# Designing a nanobody against DNA protection during starvation protein

Target, DNA protection during starvation protein: MSNAETITATSVDPTVAAGAAQFLTPVVLGLQALTLNGKQAHWHVRGANFVGVHELLDVIVDHAGDFADTAAERIVALGLPIDARASVVAEKAGATQVPAGFTKSDELVRAVIADIDAVLVDVKAAVEGLDEIDLTSQDVAIEIQRGLEKDRWFLVSHIAA

Starting nanobody (each chain is numbered sequentially): EVQLVESGGGLVQPGGSLRLSCVGSGRTISKYTMGWYRQAPGQEPEFLARIITPRYTEYADSVKGRFTISRDLAKSTVYLQMDYLKPEDTAVYYCNAFRLGLKREAWGQGTQVTVSS

Structure prediction before any mutation:
Amino acid sequence: MSNAETITATSVDPTVAAGAAQFLTPVVLGLQALTLNGKQAHWHVRGANFVGVHELLDVIVDHAGDFADTAAERIVALGLPIDARASVVAEKAGATQVPAGFTKSDELVRAVIADIDAVLVDVKAAVEGLDEIDLTSQDVAIEIQRGLEKDRWFLVSHIAA
Amino acid sequence: EVQLVESGGGLVQPGGSLRLSCVGSGRTISKYTMGWYRQAPGQEPEFLARIITPRYTEYADSVKGRFTISRDLAKSTVYLQMDYLKPEDTAVYYCNAFRLGLKREAWGQGTQVTVSS
């Protein structure tokens, strides 16, 4: 049998694919947690600038969902699965700072900022770890970092003096 | 390349605790997946734990709940906290630094852990 015209499952080396999945998996899990906890915050915010904070939180949730999809689809496009079922997210994504109940807007904004910062720790680690391994996957992590830092800026502006 | 030196091994009684350290030099460890393996005489090396990002770790079933991997980038050090030690944990413990995707790997010299009465 000739090997000359074999279509491979992906355009990258399997070892490169495994390295990309290794660093992007925590990013997917953290972003999925952010969607759930951000929506919890969106439902329970009260007080100053309620409409602005309420709507901003839902925009942030939508962004986190889109970023999670982008990172997960990169892994899958490289031919590898991602396990981000709810039980896995709960086990591996870390604790939220978002309280369970009604929360004043400034306190809730601080909690969501803290949750974004926790995800950014893993996103920045992925940016650094993917260096030399796969520039395209590193670019995905960089895009997510820029997006989360923009959302963080909008939240910080609600509590700025 | 990164050079790894383990320490903290020794003799401990069953049920005791021990903390292993692995200091990296030559290169920053921030880009590496860091892990711990062990090997008893006449056996294949066994994966124990790895830390991929600051909040994402993986453990072998045999040690989950008893062993904890952590790292301190400022000290260029990775730790393995081992609790509730058993005689079957007796082995040489190796630190590993790995860049999956680049097939770049470094190992420490190993540190002996002995669990006995």

All structures and outcomes here are computed predictions, not measurements.

## Trial 1: T33→L

The CDR1 mutation T33→L ranks far worse than the starting design. The binder's threonine hydrogen-bonds to the target's Q22, whereas the leucine variant cannot be placed on the target with confidence. Leucine is larger and has no hydroxyl, so crowding or the lost bond could be responsible.

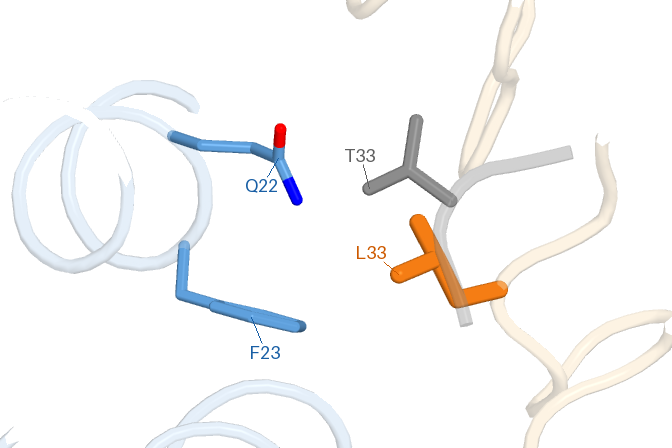
T33→L near target Q22 and F23, with the old side chain gray, the new one orange and target residues blue. Each close-up shows one of several predicted models, with close polar atoms joined by dashes; the discussion ignores those that don't recur across predictions.

## Trial 2: T53→S/L100→F

With T53→S in CDR2 and L100→F in CDR3, predicted binding is much weaker. T53 rests against target F23, D122 and A125 and hydrogen-bonds to D122, while L100 lies over target A18, G19 and Q22. The variant has no reliable placement. Serine gives up a methyl group and phenylalanine adds bulk, but this trial cannot separate their effects.

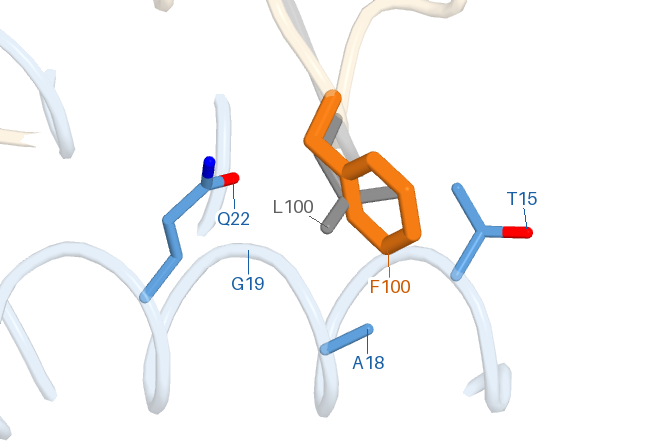
L100→F beside target T15, A18, G19 and Q22.

## Trial 3: L100→N

On its own, L100→N makes a far poorer predicted binder. Leucine's contacts with target A18, G19 and Q22 give way to an uncertain pose. Alanine and glycine leave a largely nonpolar patch on a helix, which a shorter, polar asparagine probably covers badly.

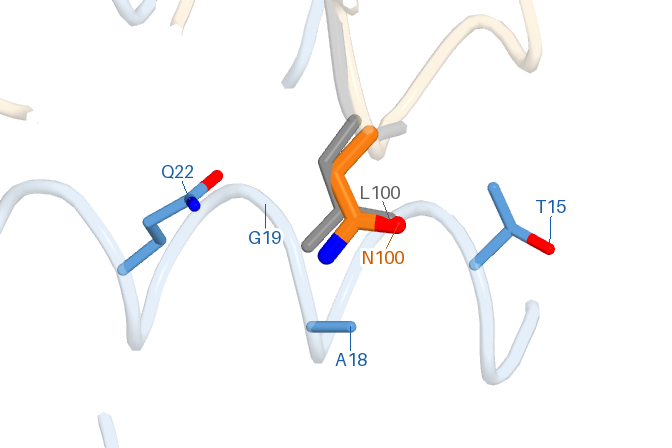
L100→N with target T15, A18, G19 and Q22.

## Trial 4: K31→R

K31→R, in CDR1, ranks far worse. Lysine touches target E128 and D131 and forms a salt bridge with D131. Arginine keeps these contacts and adds bridges to E128 and E132, and the binder's R27 and S30 gain contacts with E128.

Elsewhere, binder T53 loses target F23 and binder L100 loses target Q22. Arginine may draw the nanobody toward the acidic patch at the expense of its fit elsewhere. Extra salt bridges do not guarantee a better design.

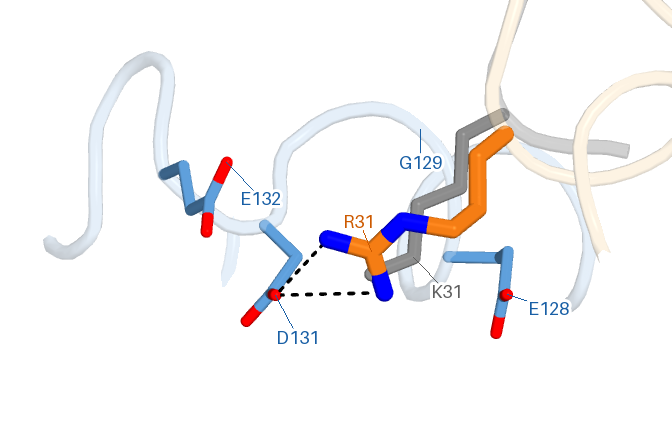
K31→R near target E128, G129, D131 and E132.

## Trial 5: I29→F/F98→N

The pair I29→F in CDR1 and F98→N in CDR3 ranks better and becomes the running best. Neither position holds a steady contact with the target, before or after. The binder's R55 now leans on target V121 but loses its backbone hydrogen bond to D122, and binder T53 leaves target F23. These shifts do not clearly explain the gain. The loops may be supported differently, and neither mutation can be credited alone.

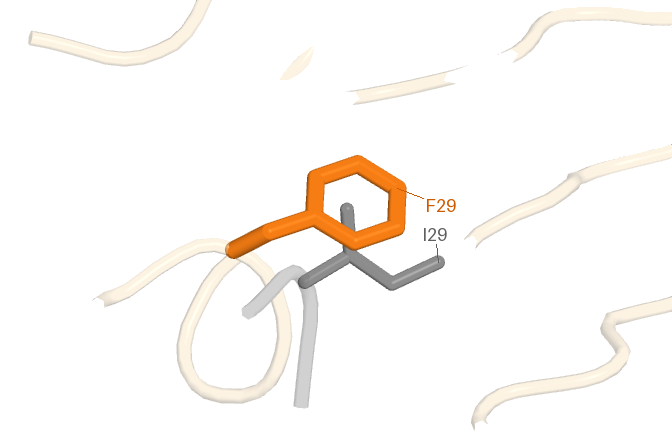
I29→F, with no target residue close enough to draw.

## Trial 6: G101→R/K103→P

Predicted binding is much weaker than the running best's when CDR3 takes G101→R/K103→P. G101 only grazes target T15, V16, G19 and I133, and K103 rests on T15. The variant finds no dependable pose. Arginine may not fit where glycine passes so close to the target, or proline's restricted backbone may distort the loop.

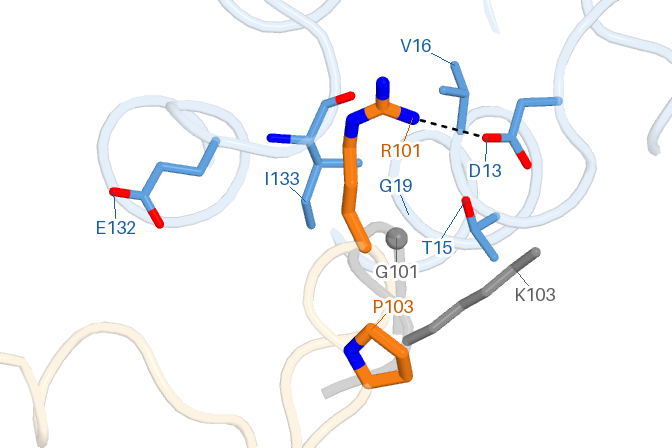
G101→R/K103→P near target T15, V16, G19 and I133.

## Trial 7: T33→D/R104→N

T33→D in CDR1 with R104→N in CDR3 gives a far poorer predicted binder. In the running best, T33 sits against target Q22 and R104 forms a salt bridge with target E132. The variant's placement is uncertain. Together the mutations add a negative charge and remove a positive one, which plausibly suits this acidic target poorly, though their shares are unknown.

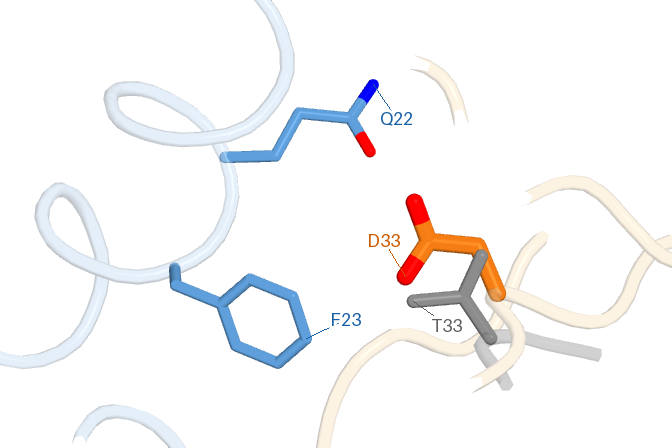
T33→D beside target Q22 and F23.

## Trial 8: L100→F

L100→F, now made alone on the running best, ranks far worse. Leucine reaches target A18, G19 and Q22, but phenylalanine keeps only Q22. Being hydrophobic is apparently not enough: a rigid ring seems unable to settle against the helix as branched leucine does. This mutation could account for trial 2, which leaves the effect of T53→S unknown.

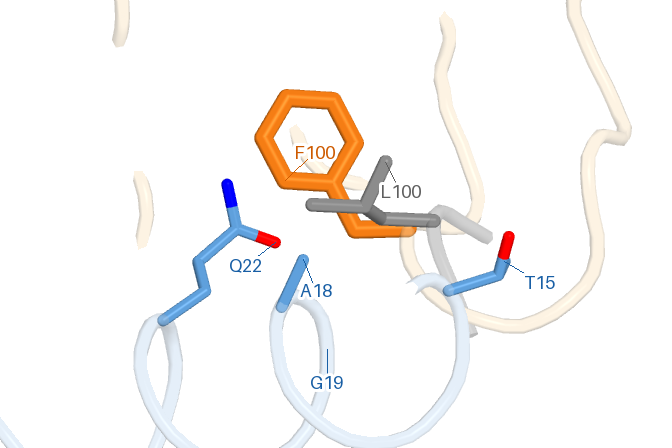
L100→F against target T15, A18, G19 and Q22.

## Trial 9: R99→S

The CDR3 mutation R99→S leaves predicted binding much weaker. Arginine hydrogen-bonds to the backbone of target G129 and D131 and forms a salt bridge with E132. Serine merely brushes target I133. Binder K31 picks up a bridge to E132, but binder T33 loses its packing against Q22 and L100 loses G19. Arginine's reach and charge probably anchor CDR3 where this target helix ends, steadying other contacts too.

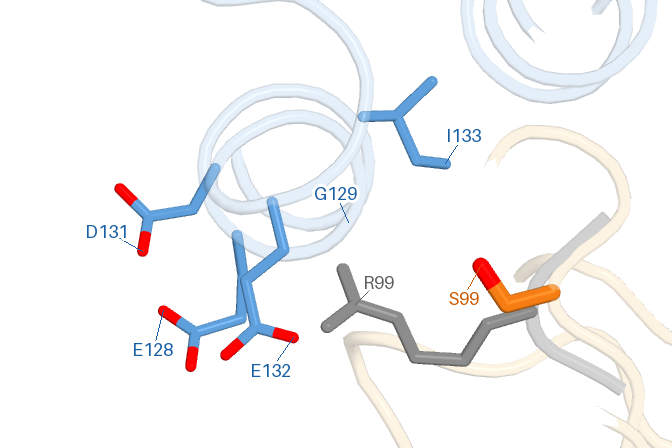
R99→S near target G129, D131, E132 and I133.

## Trial 10: L100→Q

With L100→Q, the design ranks worse than the running best. Glutamine retains leucine's contacts with target A18 and G19 but lets go of Q22. The drop is smaller than with asparagine or phenylalanine, perhaps because a longer, flexible chain can still follow the helix. Of the residues tried here, leucine seems best to combine shape and nonpolar surface.

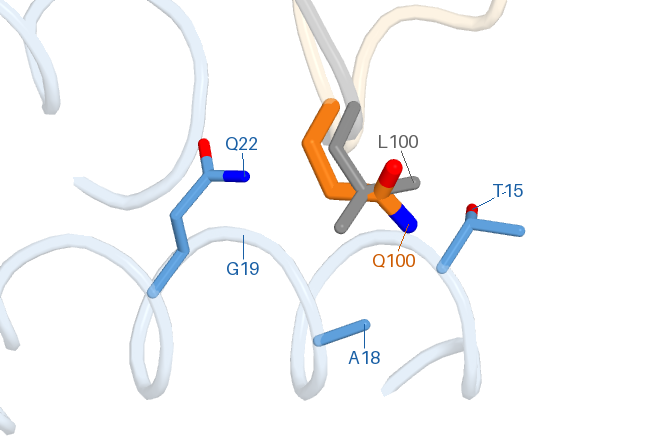
L100→Q alongside target T15, A18, G19 and Q22.

## Trial 11: T28→D

T28→D, in CDR1, makes a better predicted binder and joins I29→F/F98→N in the running best. Threonine has no steady contact with the target. Aspartate lies near the target's E132, a like charge that would ordinarily repel it, so the contacts do not explain the improvement. An effect on loop shape is possible but unproven.

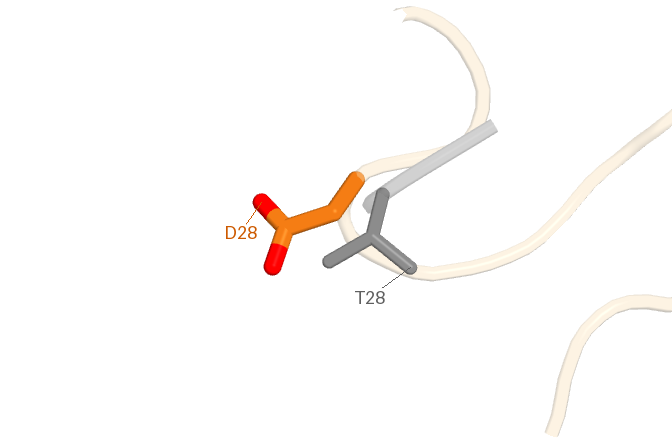
T28→D, with no target residue within drawing range.

## Trial 12: L102→E/R104→F

Changing CDR3 by L102→E/R104→F ranks far worse. L102 lies against target E132 and I133, and R104 pairs with E132, but neither replacement keeps a steady contact. The rest of the loop shifts: L100 trades target A18 and G19 for T15 and V16, while R99 gains I133 and loses its hydrogen bond to the G129 backbone. Placing an acid near E132 and removing a positive partner could each displace the loop.

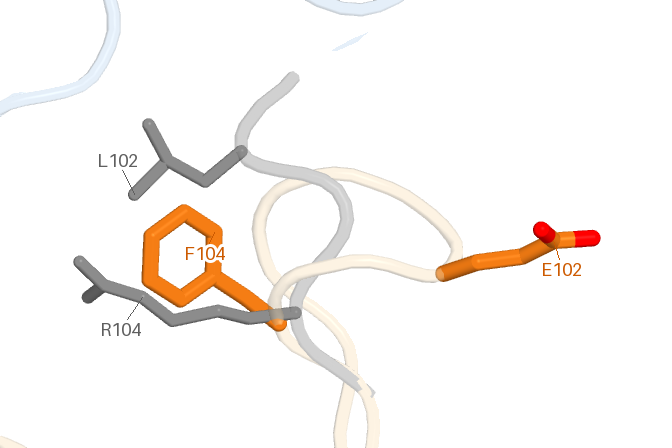
L102→E/R104→F, with the old binder laid onto the new pose and no target residue close enough to draw.

## Trial 13: R55→D/R99→V

R55→D in CDR2 with R99→V in CDR3 is a far poorer predicted binder. R55 hydrogen-bonds to the backbone of target A93 and A118, lies along A118, V121 and D122, and forms a salt bridge with D122. R99 holds target G129, D131 and E132. Without these arginines, no trustworthy pose emerges. Aspartate would be expected to repel D122, but serine at 99 was already very costly, so the loss cannot be pinned on position 55.

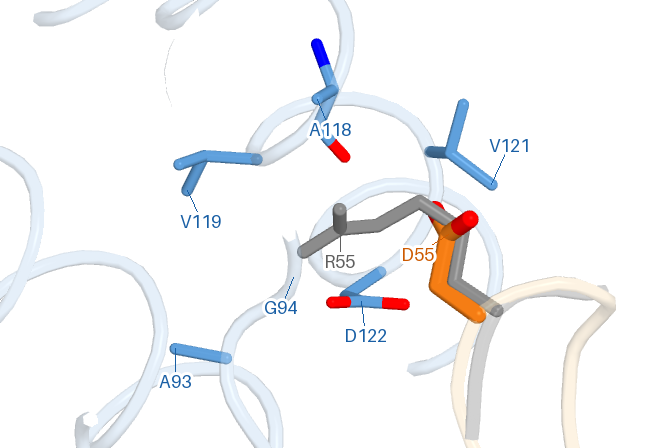
R55→D near target A93, A118, V121 and D122, with the variant laid onto the earlier design's pose.

## Trial 14: I52→T/G101→K

Under I52→T in CDR2 and G101→K in CDR3, predicted binding is much weaker. I52 nestles against target Q22 and F23, and G101 skims T15, V16, G19 and I133. The variant cannot be confidently positioned. Threonine offers F23 less nonpolar surface, and lysine may crowd the loop. As in trial 6, the large residue at 101 comes with another mutation, so a need for glycine is only suggested.

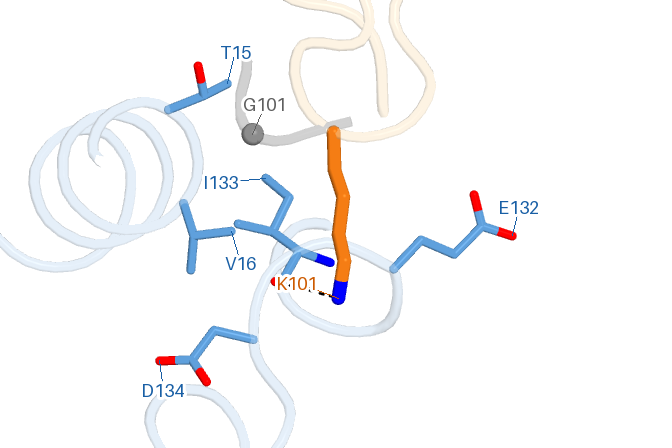
G101→K near target T15, V16, E132 and I133.

## Trial 15: K31→M

The CDR1 mutation K31→M ranks far worse than the running best. Methionine preserves lysine's contact with target E128 but, being uncharged, loses the salt bridge to D131. Binder R99 also loses its hydrogen bond to the D131 backbone, and L100 loses target Q22. Since arginine also fared badly here, the site seems to need both lysine's charge and its slim shape.

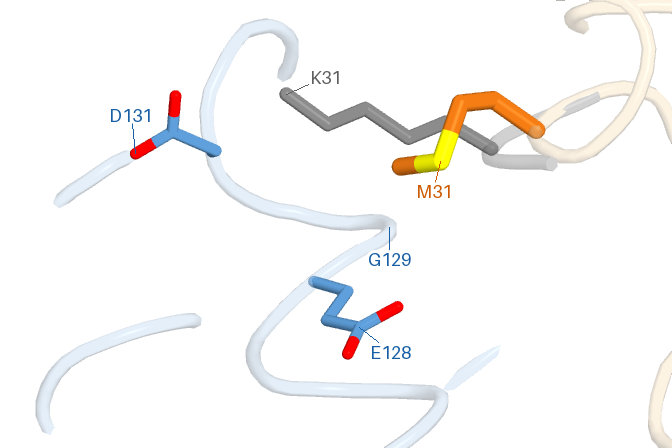
K31→M beside target E128, G129 and D131.

## The final design and what the target wants

The overall best carries T28→D/I29→F/F98→N. It ranks far better than the start, and its interface is predicted with confidence.

Final nanobody: EVQLVESGGGLVQPGGSLRLSCVGSGRDFSKYTMGWYRQAPGQEPEFLARIITPRYTEYADSVKGRFTISRDLAKSTVYLQMDYLKPEDTAVYYCNANRLGLKREAWGQGTQVTVSS

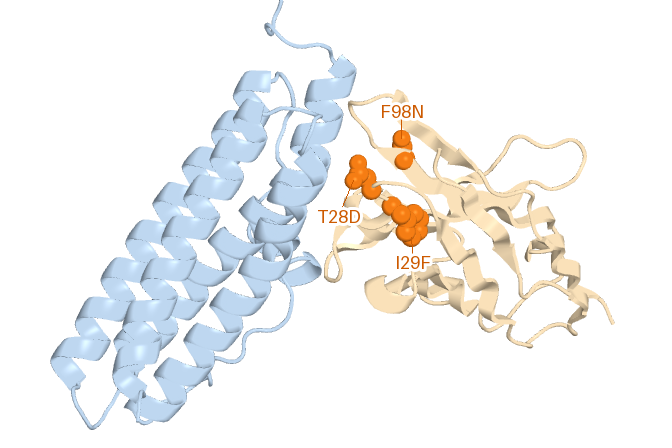
The final complex, with the target pale blue, the binder pale orange and side chains that differ from the start as orange spheres.

The predictions favor positive side chains facing the target's acidic E128, D131 and E132, specifically lysine at binder position 31 and arginine at 99. Along the target helix bearing A18, G19 and Q22, they favor leucine at 100 and a small, polar threonine at 33. Single mutations support each of these choices.

Evidence is less direct for the binder's I52 against target F23, T53 and R55 at D122, G101 and K103 near T15, L102 against I133, and R104 at E132, since these changed only in pairs. Binder P54, Y56 and K64, which meet target V121, P26 and E91 respectively, are untested.

The predictions argue against removing the positive anchors, putting a ring or polar group at 100, or adding bulk where the loops hug the target. The gains come from positions at the margin of the interface, with these main side chains left intact.